Client: The target is an Amphi-Trp domain-containing protein from Halobacteria.

Target sequence: MAQRTTSDDTLTREELATYFEHLAEEFAGDDDVRVDVGNKTVQLSPPEAVDLSVDVVERSTMFRGDHETVEIELNWKP

Starting minibinder: PSPEERRRIALELVDELAEKMTTNPDGVSAILLARYSVAIADNTRAEEVEAVVDRLRSKVAASPAGRRKRVQRLLRVAVTAIRRIVYARAQ

Structure prediction before any mutation:
């Protein structure tokens, strides 16, 4: 059974940078990684090696204009 | 707001953040931390940034809870963010 925790947030670029700095500090620590998903918290146990996948999607539509997305996936066995 | 009023706002936000970090660190999400850090930076001039950071550090250090790993992590992130934002804007 899969558990999902999600949120939708709009952040300024400076707020986003700070969010990533916090996540970087969590991964730089000794043990558990706390991931904040909006106002929710998930504690995870990554091993030393973590798989990273990064996808950039650029879409152009006539009615909605251009969209740019960065998708970052971190995956591991605890 | 005047420079004096901005400094007052920045110090009030520092005190609020320090209180939240030391009384309920698990309730300070990364997004909340980011919003406080940006708001403090918005009200801090480059010549004031080290005093503002020192106040935050001092308030955290004054609490026994300040030695907790979570609190120290929150502190490092906030200090880094405030300094980065203020100094980048001063260029």

Consultant: All structures and binding outcomes here are computed, not measured.

Client: What does T80→R do in the binder's fourth helix?

Consultant: It gives a predicted loss. T80 only grazes the target's E21. Arginine might seem suited to that acidic neighbor, but this design cannot be placed reliably on the target, so there are no new contacts to interpret. The starting design remains the baseline.

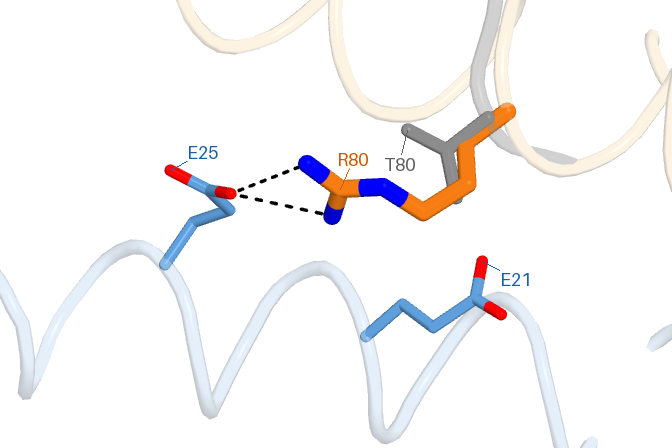
T80→R near the target's E21 and E25, with the old side chain gray, the new one orange and target residues blue. These views use one predicted model apiece and draw its polar contacts as dashes; the text goes by what most predictions agree on, which may be fewer bonds.

Client: What about I31→Y, in the second helix?

Consultant: A predicted gain, making this the baseline. Isoleucine rests against the target's D9, L11, Y19 and G38. Tyrosine keeps those contacts, reaches D36, and hydrogen bonds to D9 and the backbone of G38. A ring with a polar tip probably suits this partly greasy, partly polar patch.

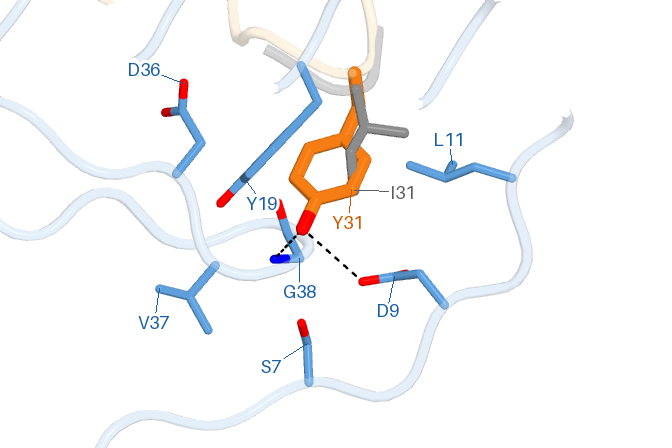
I31→Y beside the target's D9, L11, Y19 and G38.

Client: And A46→P, R73→K and T80→R together?

Consultant: They bring a predicted gain and all carry forward. Position 46, in the third helix, has no lasting target contact. In the fourth helix, K73 keeps arginine's salt bridge to the target's E26 but drops the one to D31. R80 still touches the target's E21 and adds a salt bridge to E25. No single change can take the credit, especially as T80→R alone fared worse on the starting design.

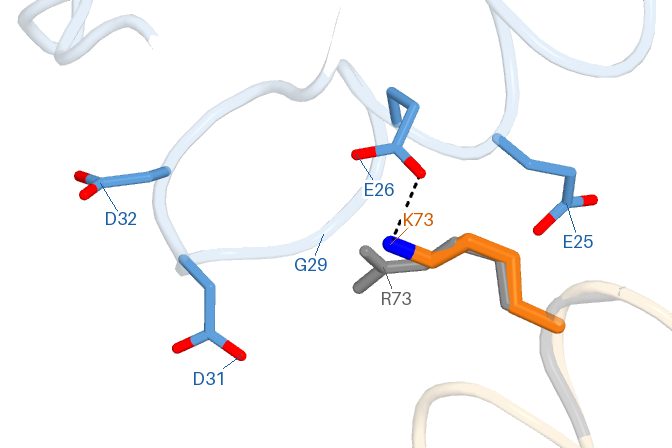
R73→K near the target's E25, E26 and D31.

Client: How does V60→A fare?

Consultant: The result is a predicted loss, so V60 stays. Neither side chain holds a target contact from this third-helix position. A smaller residue might loosen the binder's own packing, but the interface offers no explanation.

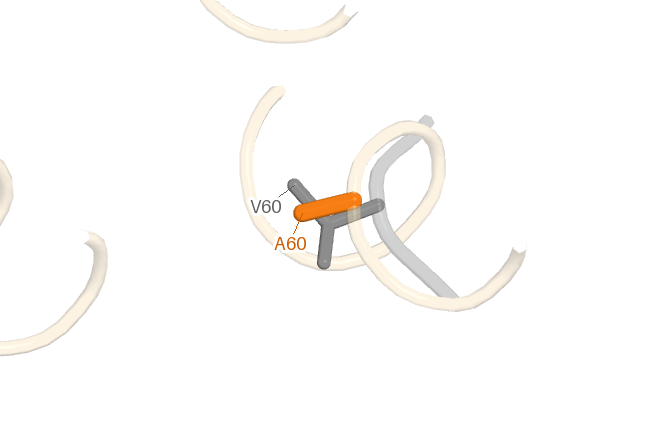
V60→A, with no target residue close enough to draw.

Client: What happens with D42→N, in the second helix?

Consultant: A predicted loss, and the baseline holds. Removing a negative charge sounds useful against an acidic target, but neither residue touches it steadily here. Elsewhere, the binder's V38 gains contacts while its R84 loses the target's A17, which leaves the cause unclear.

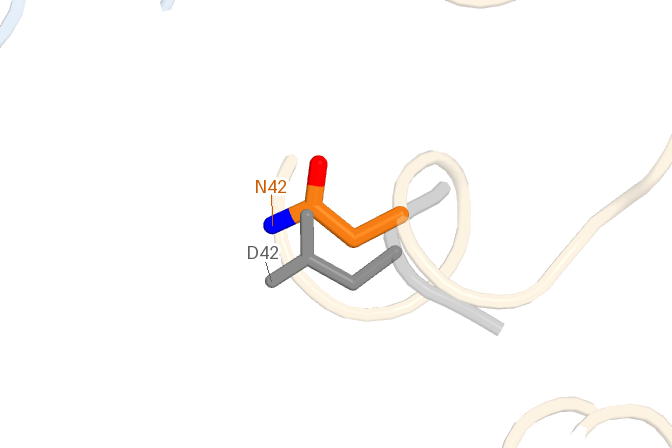
D42→N, with no target residue within drawing range.

Client: And Y31→R?

Consultant: That causes a large predicted loss. Arginine forms a salt bridge with the target's D9 but gives up the packing on L11, Y19 and D36 through G38, along with the backbone hydrogen bond. Charge pairing apparently cannot replace the ring's fit, and Y31 stays.

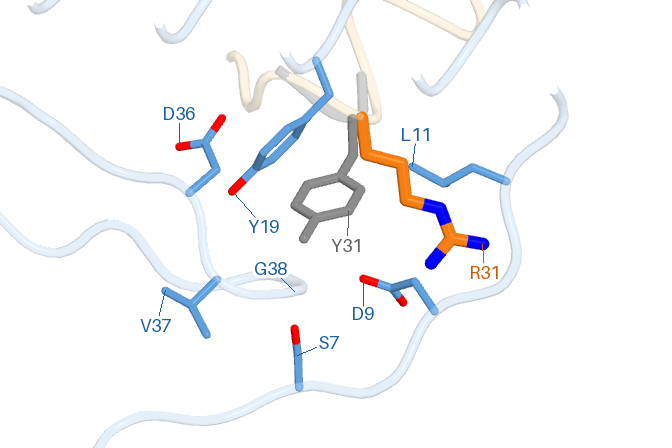
Y31→R beside the target's D9, L11, Y19 and G38.

Client: What about E12→A with T22→V?

Consultant: The pair yields a predicted gain and joins the baseline. Both lie in the first helix, without steady target contact before or after. The binder's A30 picks up packing on the target's D36, and its V38 on E14 and E15. Those contacts also appear with D42→N, however, so they hardly explain the gain.

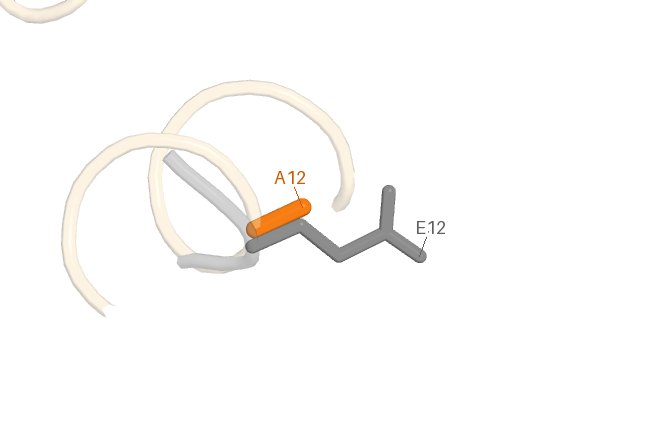
E12→A, with no target residue near enough to show.

Client: How does R89→Q do, near the end of the fourth helix?

Consultant: It comes out as a predicted loss. R89 forms a salt bridge with the target's E14, whereas neutral glutamine makes no lasting contact. The charge pair probably helps secure this end of the helix, and R89 is kept.

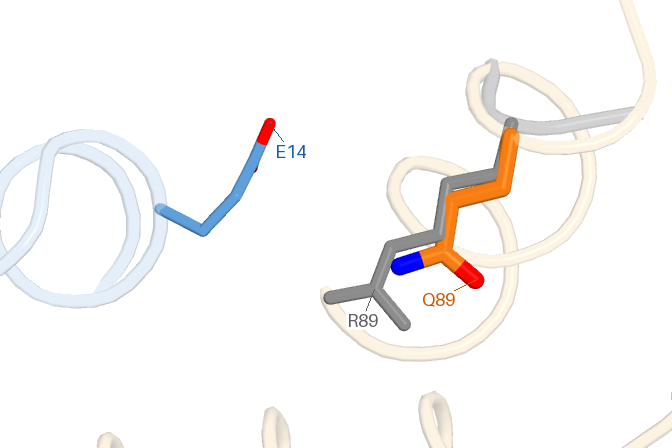
R89→Q near the target's E14.

Client: And R70→K, L74→N and A81→K, all in that helix?

Consultant: A large predicted loss, so none is adopted. In the baseline, R70 hydrogen bonds to the target's H22 and pairs with E26, L74 brushes H22, and A81 sits against T18. The new design has no trustworthy bound arrangement. Lysine could crowd the space alanine fills, but the changes cannot be judged separately.

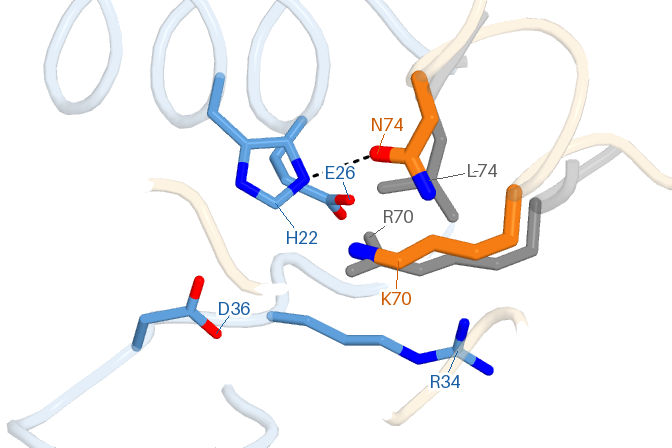
R70→K and L74→N near the target's H22, E26, R34 and D36.

Client: What do Y31→L, L32→E and V38→L do in the second helix?

Consultant: Together they produce a large predicted loss and are dropped. L31 still packs on the target's D9, L11, Y19 and G38 but cannot make tyrosine's hydrogen bonds. Position 32 stays out of contact, and L38 adds the target's T12 to E14 and E15. The missing hydrogen bonds are a plausible cause, though not an isolated one.

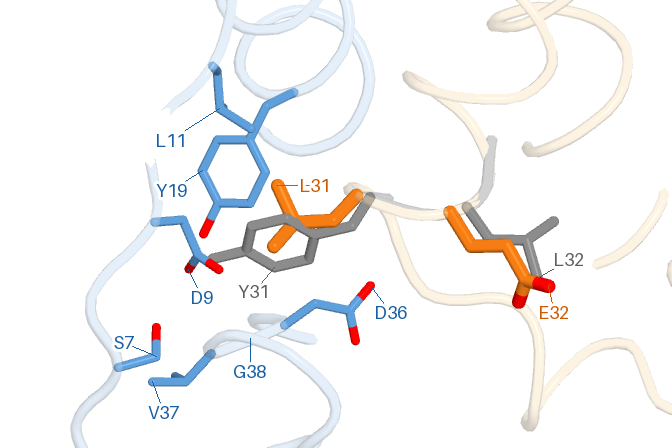
Y31→L and L32→E near the target's D9, L11, Y19 and G38.

Client: What if Y31→L comes with E4→A and N24→S?

Consultant: This also shows a large predicted loss, leaving the baseline intact. Position 4, in the first helix, and position 24, in a loop, have no steady target contact either way. L31 touches only the target's D9 and L11. Suspicion falls on the shared leucine, although its companions could contribute.

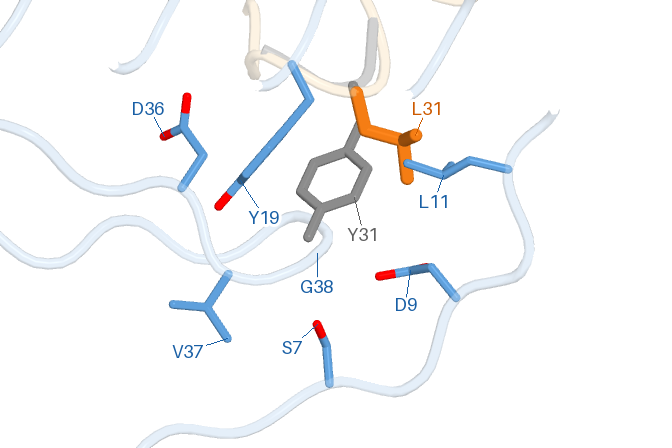
Y31→L beside the target's D9, L11 and Y19.

Client: And S29→D, in the loop before the second helix?

Consultant: Predicted binding is essentially unchanged, and S29 stays. Both residues lie against the target's D36, and the binder's Y31 gains a hydrogen bond to that residue's backbone. The extra negative charge seems tolerated, even beside an aspartate.

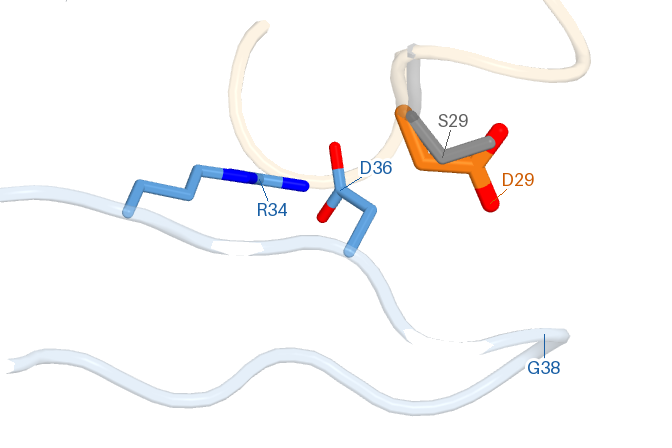
S29→D near the target's R34, D36 and G38.

Client: How about D26→T with A30→G?

Consultant: A large predicted loss rules out the pair. The binder's loop residue D26 makes a backbone hydrogen bond and a salt bridge with the target's R34, which threonine merely touches. In the second helix, G30 keeps the backbone hydrogen bond to the target's D36 but loses alanine's packing on Y19, H22 and D36. Either change could matter, and glycine may also destabilize the helix.

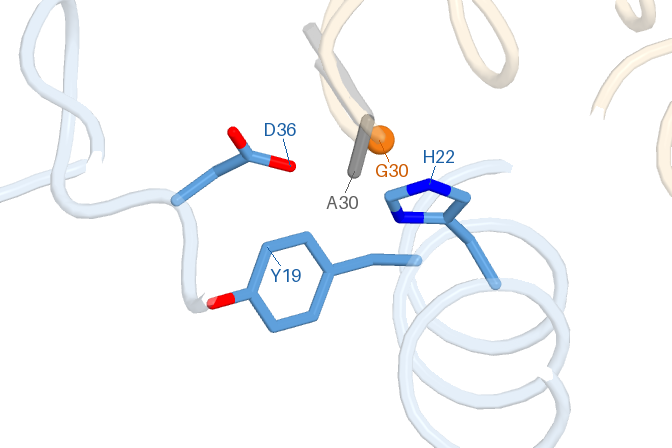
A30→G near the target's Y19, H22 and D36.

Client: What about Y31→I with K73→R?

Consultant: Restoring these starting residues gives a large predicted loss, so the baseline stands. The design removes the tyrosine that bonds to the target's D9 and G38, while keeping a positive charge at the position facing E26. Its placement is too uncertain to reveal new contacts or apportion blame.

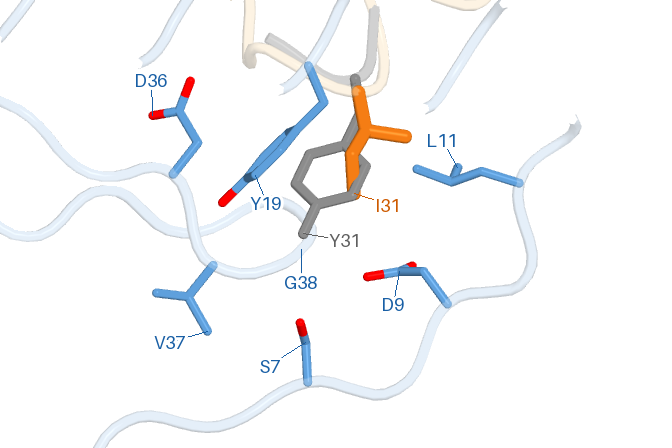
Y31→I beside the target's D9, Y19 and G38.

Client: And R57→E, in the third helix?

Consultant: Here there is a predicted gain, and E57 enters the baseline. Neither residue contacts the target steadily. The binder's D42 no longer sits near the target's like-charged E14, but that also happens in designs that fare worse, so the reason remains open.

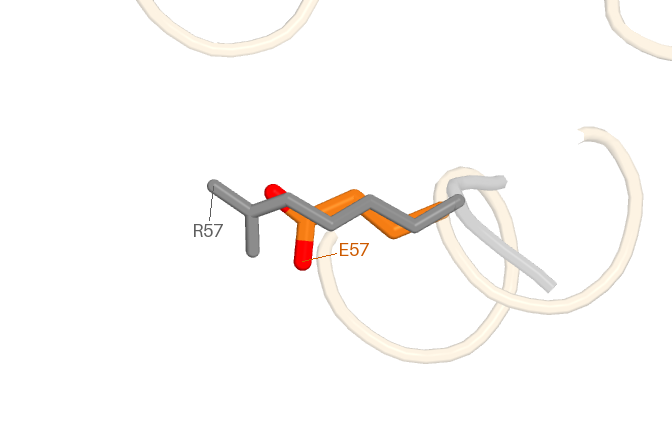
R57→E, with no target residue close enough to appear.

Client: What comes of A30→N, S37→N and R70→Q?

Consultant: A large predicted loss, and none is kept. Beforehand, A30 nestles against the target's Y19, H22 and D36, S37 skims T18 from the second helix, and R70 pairs with E26. No dependable complex emerges afterward. Crowding at position 30 or lost charge at 70 could be responsible.

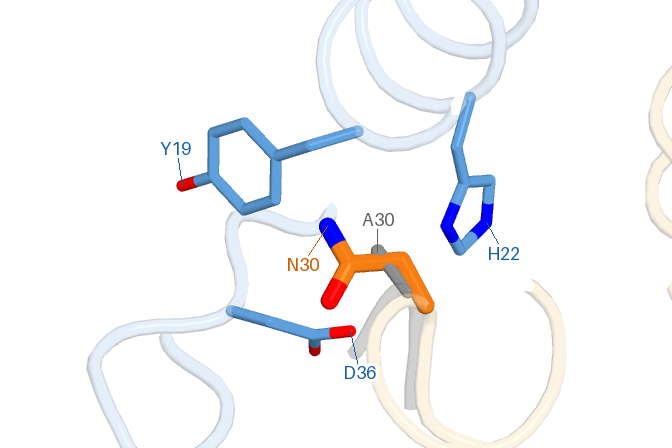
A30→N near the target's Y19, H22 and D36.

Client: How does S29→T compare?

Consultant: It registers a predicted loss, so serine remains. Threonine still touches the target's D36, while the binder's V38 loses contact with E14. Since aspartate is tolerated here, threonine's branching close to the backbone may be what suits this loop poorly.

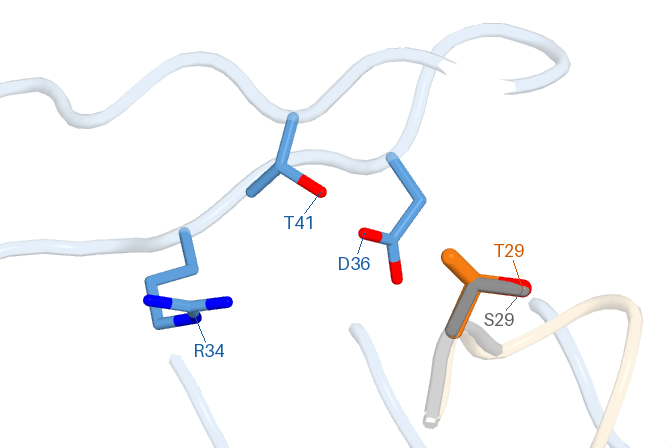
S29→T near the target's R34, D36 and T41.

Client: And Y31→I alone?

Consultant: The predicted loss is large, and Y31 is retained. Isoleucine packs on the target's D9, Y19 and G38 but loses L11, D36, V37 and tyrosine's hydrogen bonds. This isolated change supports the inference that the site favors both a broad ring and a hydroxyl.

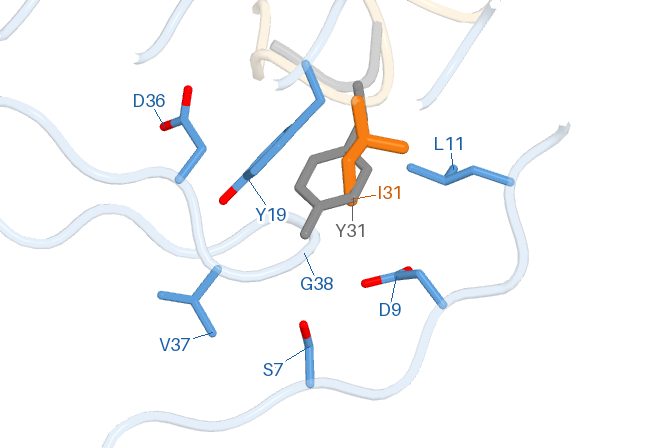
Y31→I among the target's D9, L11, Y19, D36, V37 and G38.

Client: Which design is best overall?

Consultant: The baseline carrying E12→A, T22→V, I31→Y, A46→P, R57→E, R73→K and T80→R. It shows a large predicted gain over the start, with a confidently modelled interface.

Final sequence: PSPEERRRIALALVDELAEKMVTNPDGVSAYLLARYSVAIADNTRPEEVEAVVDRLESKVAASPAGRRKRVQKLLRVAVRAIRRIVYARAQ

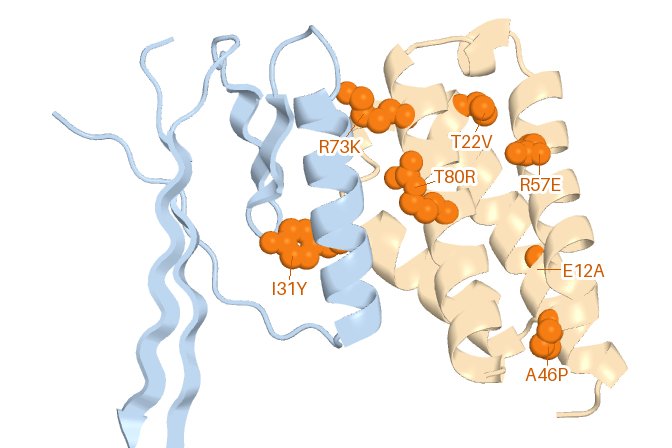
The final complex, with the target pale blue, the binder pale orange and side chains that differ from the start as orange spheres.

Client: So what does this target want from a binder?

Consultant: The predictions most clearly favor tyrosine at binder position 31, packing around the target's L11 and Y19 while hydrogen bonding to D9 and the G38 backbone. The best design also has small alanines at 30, 34 and 81, hydrophobic residues at 38, 77 and 85, and backbone hydrogen bonds from positions 26 and 30 to the target's R34 and D36.

They also favor a positively charged fourth helix along the target's acidic face. Binder K69 meets the target's D31, R70 and K73 meet E26, R76 and R80 meet E25, R84 meets E21, and R89 meets E14. Of these bridges, only R89's is removed in isolation, and adding a positive charge does not always help.

The predictions disfavor isoleucine, arginine and probably leucine at 31, threonine at 29 and glutamine at 89, and combinations altering A30 or R70 fare badly. Away from the interface, they favor keeping V60 and D42 and adopting E57, for reasons the contacts do not reveal.